# A nanobody against an Actinocrinis STAS domain

The target is a STAS domain-containing protein from Actinocrinis sp.

Target sequence: MERFEVGVGPAEEGDRVVTVRGELDLAAADQLWETIEPLLLPGTLVVLDGMDMTFLDSSGLRVLLQAHKRAESEGAVFRIVAPQQAVQRVLDLAGAAGYLQMRDDVPSALAG

Starting nanobody, numbered sequentially rather than by an antibody scheme: EVQLVESGGGLVQAGGSLRLSCVASGIINDDLIMAWYRQPPGNERDWVATIWRDWTFYADSVKGRFTVSRDNAKNTLYLQMNSLEPEDTATYYCWDMDRDIWGQGTLVTVSS

Here is the predicted structure of the unmutated complex.
Amino acid sequence: MERFEVGVGPAEEGDRVVTVRGELDLAAADQLWETIEPLLLPGTLVVLDGMDMTFLDSSGLRVLLQAHKRAESEGAVFRIVAPQQAVQRVLDLAGAAGYLQMRDDVPSALAG
Amino acid sequence: EVQLVESGGGLVQAGGSLRLSCVASGIINDDLIMAWYRQPPGNERDWVATIWRDWTFYADSVKGRFTVSRDNAKNTLYLQMNSLEPEDTATYYCWDMDRDIWGQGTLVTVSS
Repeated sequence: MERFEVGVGPAEEGDRVVTVRGELDLAAADQLWETIEPLLLPGTLVVLDGMDMTFLDSSGLRVLLQAHKRAESEGAVFRIVAPQQAVQRVLDLAGAAGYLQMRDDVPSALAG
Repeated sequence: EVQLVESGGGLVQAGGSLRLSCVASGIINDDLIMAWYRQPPGNERDWVATIWRDWTFYADSVKGRFTVSRDNAKNTLYLQMNSLEPEDTATYYCWDMDRDIWGQGTLVTVSS
């Protein structure tokens, strides 16, 4: 398994799902941001599907914070699915769960 | 080896204000994710506020009353606490996420 993989799902009426597998760290940060940034358009919902994201550090968290803030400024919505315990622990320690739009699974992230 | 030292705690009447400082022995800059936490007597450590660059995030319980800020020239993180309530009584800690270091804490007691 590669350390980090990102994919973009089909566009569905302004909804996009970005799938992340593996470790979101310094080595992955630029690739993830370059993937997400162009999708954060007015009226768009972007869901980060991190069901298989296994690791998050401060570099990865910066991407998530940047995407959140960019979505707010562009009139887009950015929601995150990241259920793995190691990732949730980092989000909890940084307090990010208090301001990022976290959801339990992709269907609920898409429904609102 | 970087160390964080909090100061500015003390006894204050409800409705009052305090400003906490967290001085780092090394360089801090805008790219660091830093946070304030608090631990009420006999309870777990709770997230209070996070700062990254010019972006600040707050727990719902302190939003509108507390302000986190940073002075990089002085290697200092601040927490301005206004309209204090007895429920704000806690030991306050600063946290540098990138280095994963915590200060030793400063006690704030809010009396009614």

All structures and binding changes here come from computational predictions, and none is measured.

## CDR1 and the target's Arg62

Round 1 puts lysine in place of Leu32 in the binder's CDR1, and predicted affinity is higher. The leucine only grazes the target's Arg62, and the lysine makes no lasting contact, so the contacts do not explain the gain. A charged side chain may simply suit an exposed position. Lys32 joins the baseline.

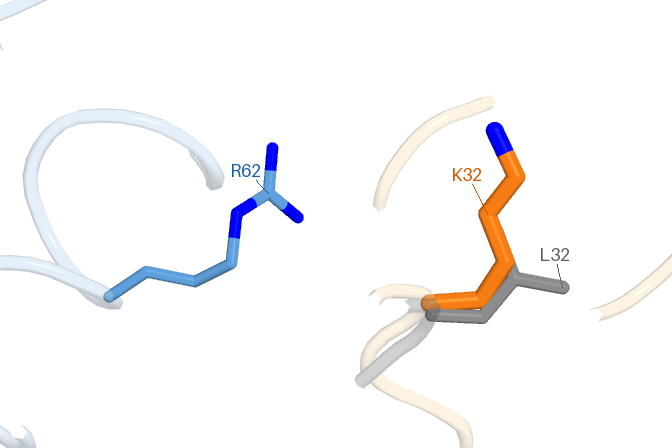
Lysine in place of Leu32 near the target's Arg62, with the old side chain gray, the new one orange and target residues blue. Dashes in these pictures mark polar contacts in a single prediction; a bond that most other predictions lack is treated as absent in the text.

Round 2 tries asparagine in place of the binder's Asp31. Computed binding is about the same, and the baseline stands. Both residues hydrogen-bond to the target's Arg62 through their backbone, which may be why removing the charge matters little. Asparagine also rests against the arginine, to no clear benefit.

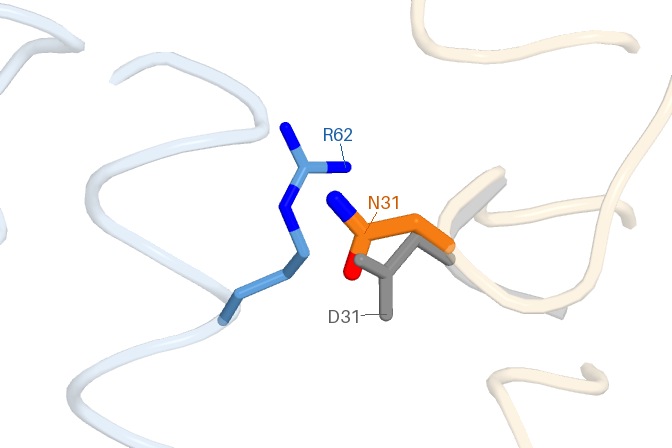
Asparagine in place of Asp31, beside the target's Arg62.

With valine in place of the binder's Ile33 in round 3, predicted affinity is far lower. Isoleucine fits against Ser58, Leu61 and Arg62 on a target helix, whereas valine only brushes Arg62. Valine is just one carbon smaller, but that extra reach appears necessary to fill the space. Ile33 stays.

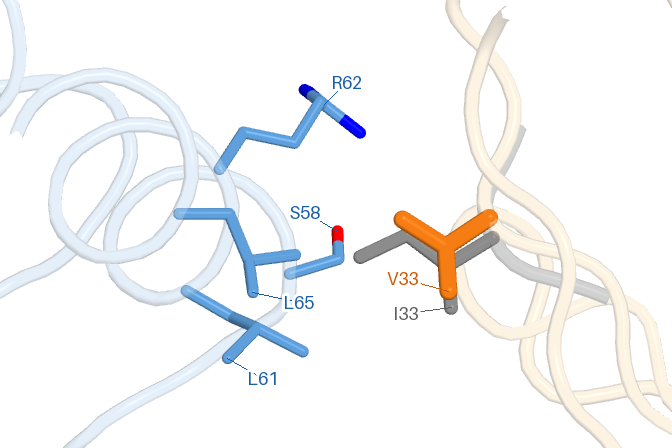
Valine in place of Ile33, with the target's Ser58, Leu61, Arg62 and Leu65.

## The CDRs along the target's helices

Round 4 combines leucine in place of Ile28 and aspartate in place of Asn29, both in CDR1, with phenylalanine in place of Met97 in CDR3. Computed binding goes down, and none is kept. Neither CDR1 position has a steady hold on the target before or after. Phenylalanine retains methionine's contacts with the target's Ser58 and Leu61 and adds Val90, but the binder's Ile33 loses touch with Arg62. The rigid ring may disturb nearby packing, though its effect is not isolated.

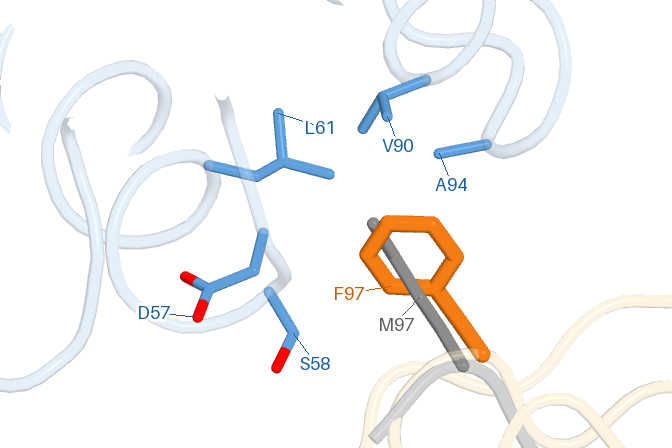
Phenylalanine in place of Met97, with the target's Ser58, Leu61 and Val90.

In round 5 the binder takes glutamine in place of Trp52 in CDR2, leucine in place of Met97 and threonine in place of Asp98. Predicted affinity is much lower, and the baseline is unchanged. The complex cannot be modelled reliably, leaving no new contacts to read. Originally, Trp52 covers the target's Arg62, Leu65 and Gln66, Met97 meets Ser58 and Leu61, and Asp98 has a hydrogen bond to Ser58 and a salt bridge to Arg62. Any of these mutations could be responsible.

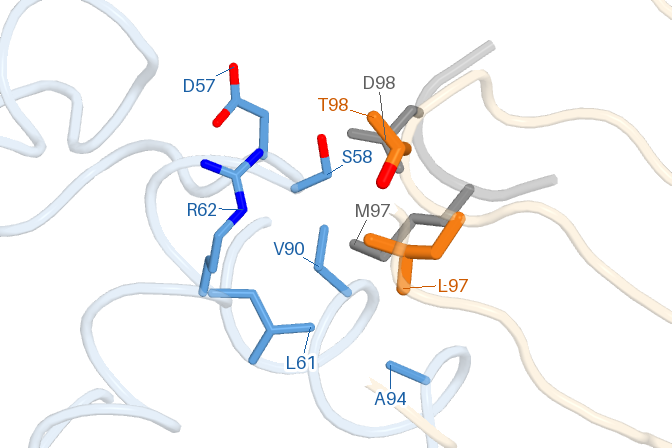
Leucine in place of Met97 and threonine in place of Asp98, with the target's Ser58, Leu61 and Arg62.

Round 6 brings leucine in place of Phe57 in CDR2, with leucine in place of Trp95 and tyrosine in place of Asp98 in CDR3. Computed binding goes down sharply, so all are dropped. The binder's Leu57 still meets the target's Tyr99 but not Leu65, and its Leu95 preserves the contact with Leu93. Tyrosine gives up aspartate's bonds to the target's Ser58 and Arg62, and the binder's Asp31 loses its backbone bond to Arg62. New contacts, including a hydrogen bond from the binder's Trp55 to the target's Tyr99, evidently do not compensate. The blame cannot be divided among the mutations.

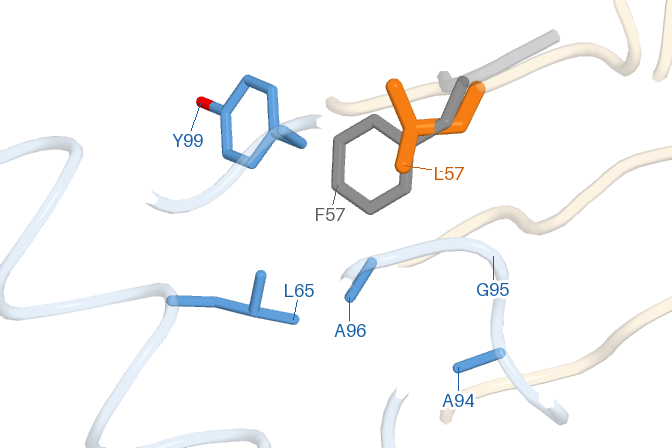
Leucine in place of Phe57, with the target's Leu65 and Tyr99.

Alanine in place of the binder's Ile33, in round 7, leaves predicted affinity far lower and is not kept. No dependable binding geometry emerges. A methyl group presumably cannot span the target's Ser58, Leu61 and Arg62 as isoleucine does, which agrees with the valine result.

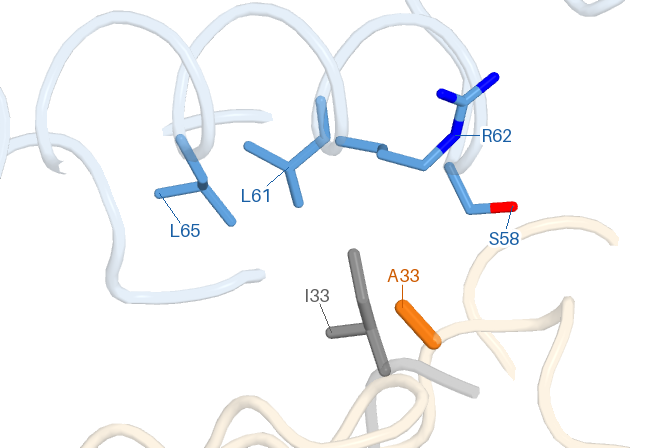
Alanine in place of Ile33, with the target's Ser58, Leu61, Arg62 and Leu65.

Round 8 tests serine in place of the binder's Met97, and computed binding goes down steeply. Methionine lies against the target's Ser58 and Leu61, while the short, polar serine scarcely reaches Ser58. The binder's framework contacts shift too: Trp47 leaves the target's Ala94, and Tyr37 gains a hydrogen bond to the Asp92 backbone. Lost nonpolar cover over Leu61 is a likely cause. Met97 remains.

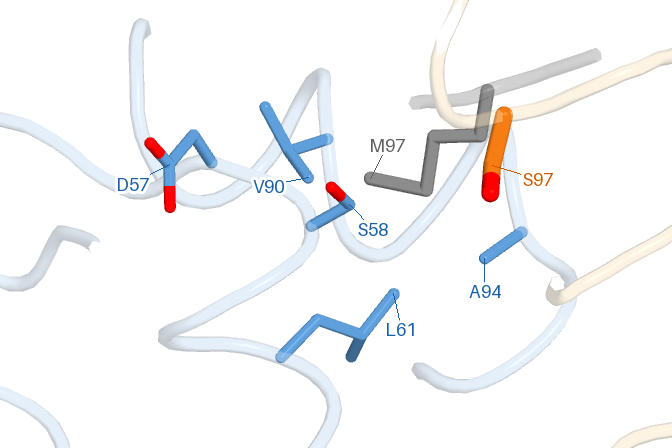
Serine in place of Met97, with the target's Ser58, Leu61 and Val90.

## CDR2 and the target's Ala94 and Gly95

Round 9 places arginine in place of the binder's Thr50. Predicted affinity is much lower, and the mutation is discarded. Threonine hydrogen-bonds to the backbone of the target's Ala94, whereas the arginine variant has no trustworthy docked structure. A long, charged side chain probably lacks room where the small hydroxyl fits.

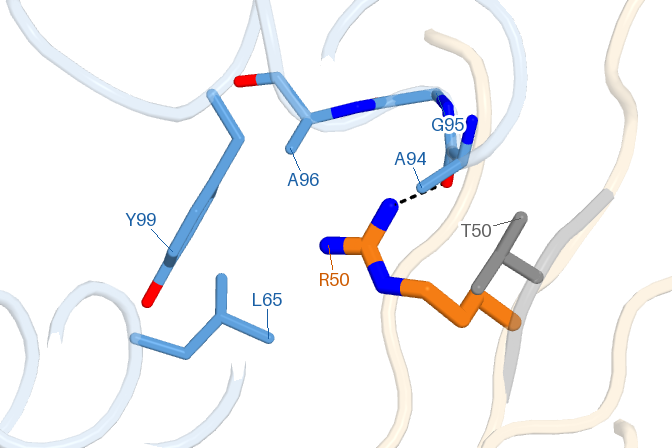
Arginine in place of Thr50, with the target's Ala94, Gly95 and Tyr99.

With tryptophan in place of the binder's Phe57 in round 10, predicted affinity is far higher. Tryptophan keeps phenylalanine's contacts with the target's Leu65 and Tyr99, extends over the loop residue Gly95, and hydrogen-bonds to the backbone at Ala94 and Gly95. The indole offers a broader surface and an NH donor, which likely suit this mix of nonpolar side chains and accessible backbone. The binder's Trp55 loses contact with Leu65 along the way. Trp57 enters the baseline.

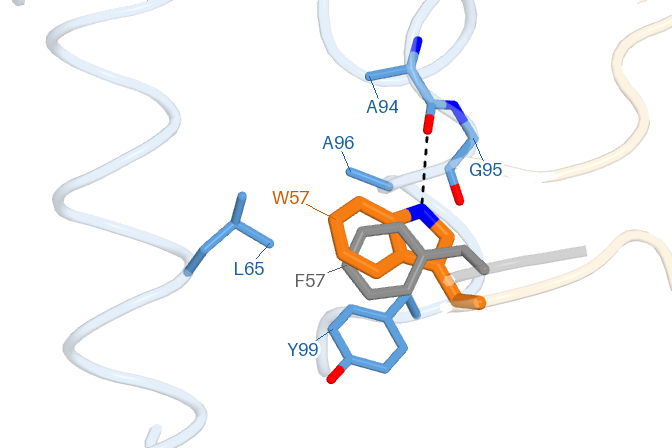
Tryptophan in place of Phe57, with the target's Leu65, Ala94, Gly95 and Tyr99.

## Around the target's Ser58 and Arg62

Round 11 tries glutamine in place of the binder's Asp98, and computed binding holds roughly level. The hydrogen bond to the target's Ser58 and the salt bridge to Arg62 give way to glancing contacts, while the binder's Asp31 settles against Arg62. Those bonds therefore seem dispensable, perhaps because water competes for them. The baseline retains aspartate.

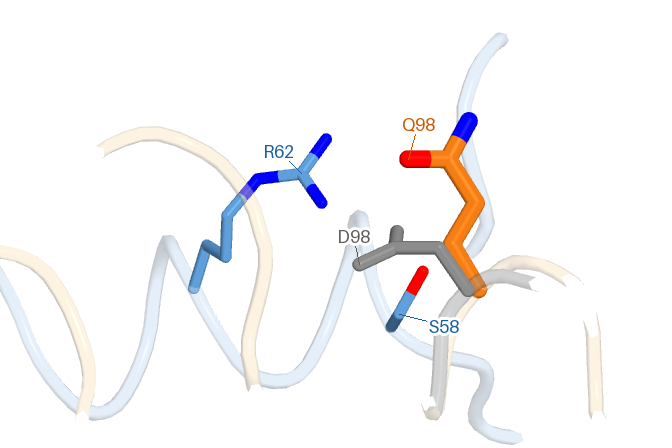
Glutamine in place of Asp98, with the target's Ser58 and Arg62.

Glutamate in place of the binder's Asp31 follows in round 12, with essentially unchanged predicted affinity. In this baseline, aspartate has both a salt bridge and a backbone hydrogen bond to the target's Arg62. Glutamate preserves only the backbone bond, suggesting that the salt bridge adds little. It is not adopted.

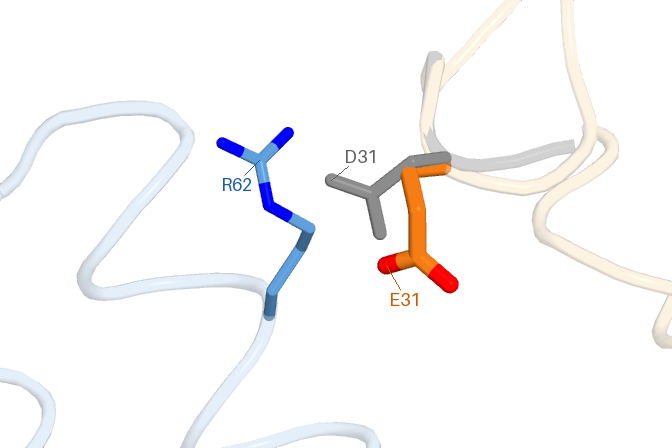
Glutamate in place of Asp31, beside the target's Arg62.

In round 13, isoleucine in place of the binder's Asp98 sends computed binding far down, and it is set aside. Like glutamine, it makes only faint contact with the target's Ser58 and Arg62, so losing aspartate's bonds is not a sufficient explanation. Here the wider interface also shifts. The binder's Asp31 loses its backbone bond to Arg62, its Ile33 leaves Leu61, and its Tyr37 switches from the Leu93 backbone to that of Ala94. A branched, nonpolar residue at this polar site may push the binder out of position.

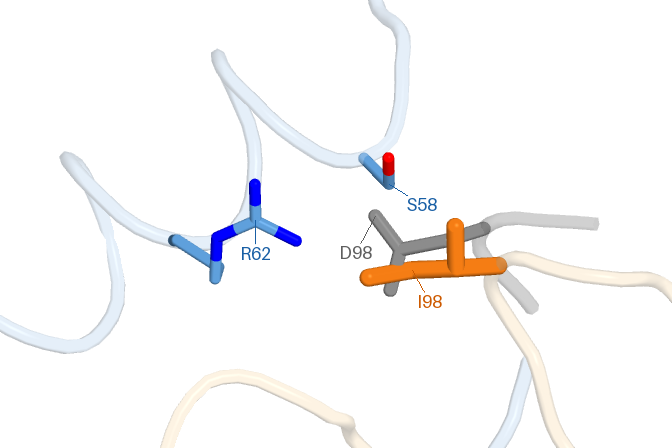
Isoleucine in place of Asp98, with the target's Ser58 and Arg62.

Round 14 puts tryptophan in place of the binder's Asp31. Predicted affinity hardly moves, and neither does the baseline. The ring leans on the target's Arg62, the salt bridge disappears and the backbone hydrogen bond persists. With asparagine, glutamate and tryptophan all tolerated, side-chain identity appears to matter little here.

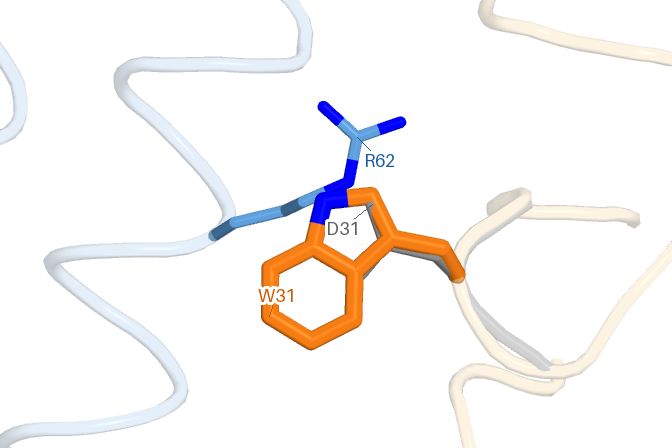
Tryptophan in place of Asp31, beside the target's Arg62.

For round 15, the mutation is aspartate in place of the binder's Trp52, and predicted affinity is far lower. Aspartate gains a salt bridge to the target's Arg62 but abandons Leu65 and Gln66. The binder's Asp98 loses its own bridge to Arg62, and the binder's Arg53 ends up close to that like charge. An ion pair seems a poor exchange for a broad ring across the helix, and Trp52 stays.

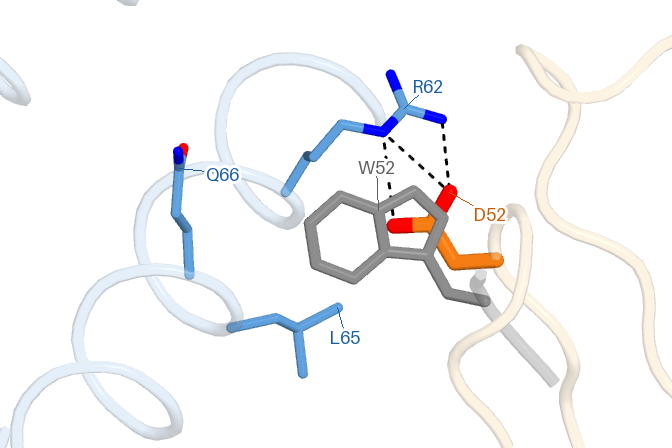
Aspartate in place of Trp52, with the target's Arg62, Leu65 and Gln66.

## CDR2 and the target's Lys69

Round 16 gives the binder leucine in place of Ile28, asparagine in place of Asp31 and aspartate in place of Trp55. Computed binding goes up, and all three enter the baseline. Position 28 still has no stable target contact, and Asn31 keeps the backbone bond to the target's Arg62 without the salt bridge. Trp55 had been lying against only the target's Lys69, and aspartate forms a salt bridge with it instead. The binder's Ile33 also gains contact with Leu65, and its Trp52 with Lys69. Charge pairing is a plausible source of the gain, since Asn31 alone was neutral earlier, but Asp55 is never tested by itself.

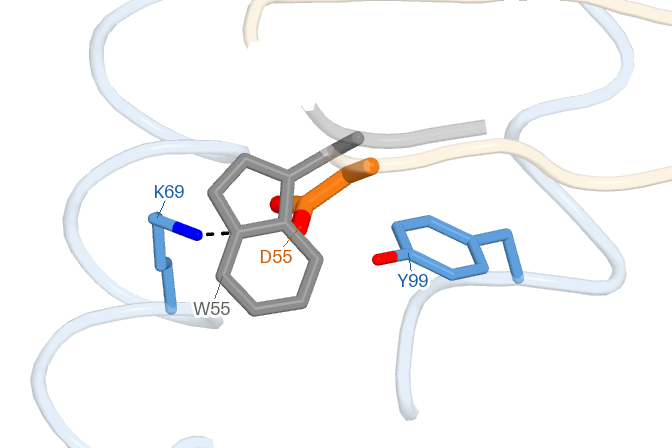
Aspartate in place of Trp55, with the target's Lys69 and Tyr99.

Round 17 tests glutamine in place of the binder's Asp54, and predicted affinity is about the same. Aspartate forms a salt bridge with the target's Lys69, while glutamine makes no persistent contact. The neighboring Asp55 may be enough to satisfy the lysine. The baseline keeps Asp54.

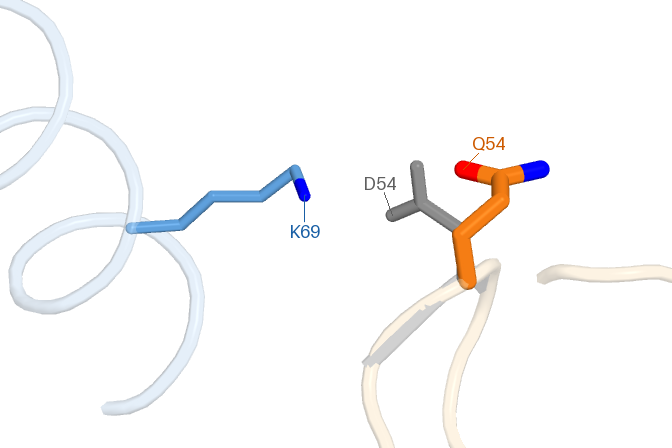
Glutamine in place of Asp54, near the target's Lys69.

## What the target wants from a binder

The best design is the baseline from round 16, carrying Leu28, Asn31, Lys32, Asp55 and Trp57. Its predicted affinity is far higher than that of the starting nanobody, and its interface is modelled with confidence.

Final sequence: EVQLVESGGGLVQAGGSLRLSCVASGILNDNKIMAWYRQPPGNERDWVATIWRDDTWYADSVKGRFTVSRDNAKNTLYLQMNSLEPEDTATYYCWDMDRDIWGQGTLVTVSS

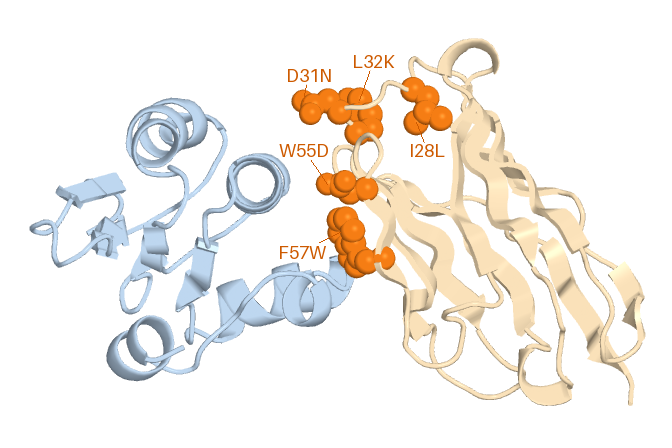
The final complex, with the target pale blue, the binder pale orange and side chains that differ from the start as orange spheres.

Above all, the predictions favor close nonpolar cover of the target helix bearing Leu61 and Leu65. The binder supplies it with isoleucine at 33, tryptophan at 52 and methionine at 97, and every smaller residue tried alone at these positions sharply lowers computed binding.

Around the target's Ala94 and Gly95, they favor side chains that can hydrogen-bond to backbone. Binder position 57 prefers tryptophan, the clearest single gain, and position 50 takes a small threonine over arginine. The binder's Tyr37, Trp47 and Trp95 also contact the target's Leu93 to Gly95 stretch, though none is tested alone.

Charge appears secondary. An acidic residue at binder position 55 seems to suit the target's Lys69, while the salt bridges from positions 31, 54 and 98 can each be lost with little predicted cost. Position 31 accepts varied side chains with its backbone bond to the target's Arg62 intact, position 98 does best with a polar residue such as aspartate or glutamine, and position 32 prefers lysine to leucine. The changes to avoid, by these predictions, are shrinking the nonpolar core, crowding position 50, putting a branched hydrophobic residue at 98, and trading Trp52 for a salt bridge.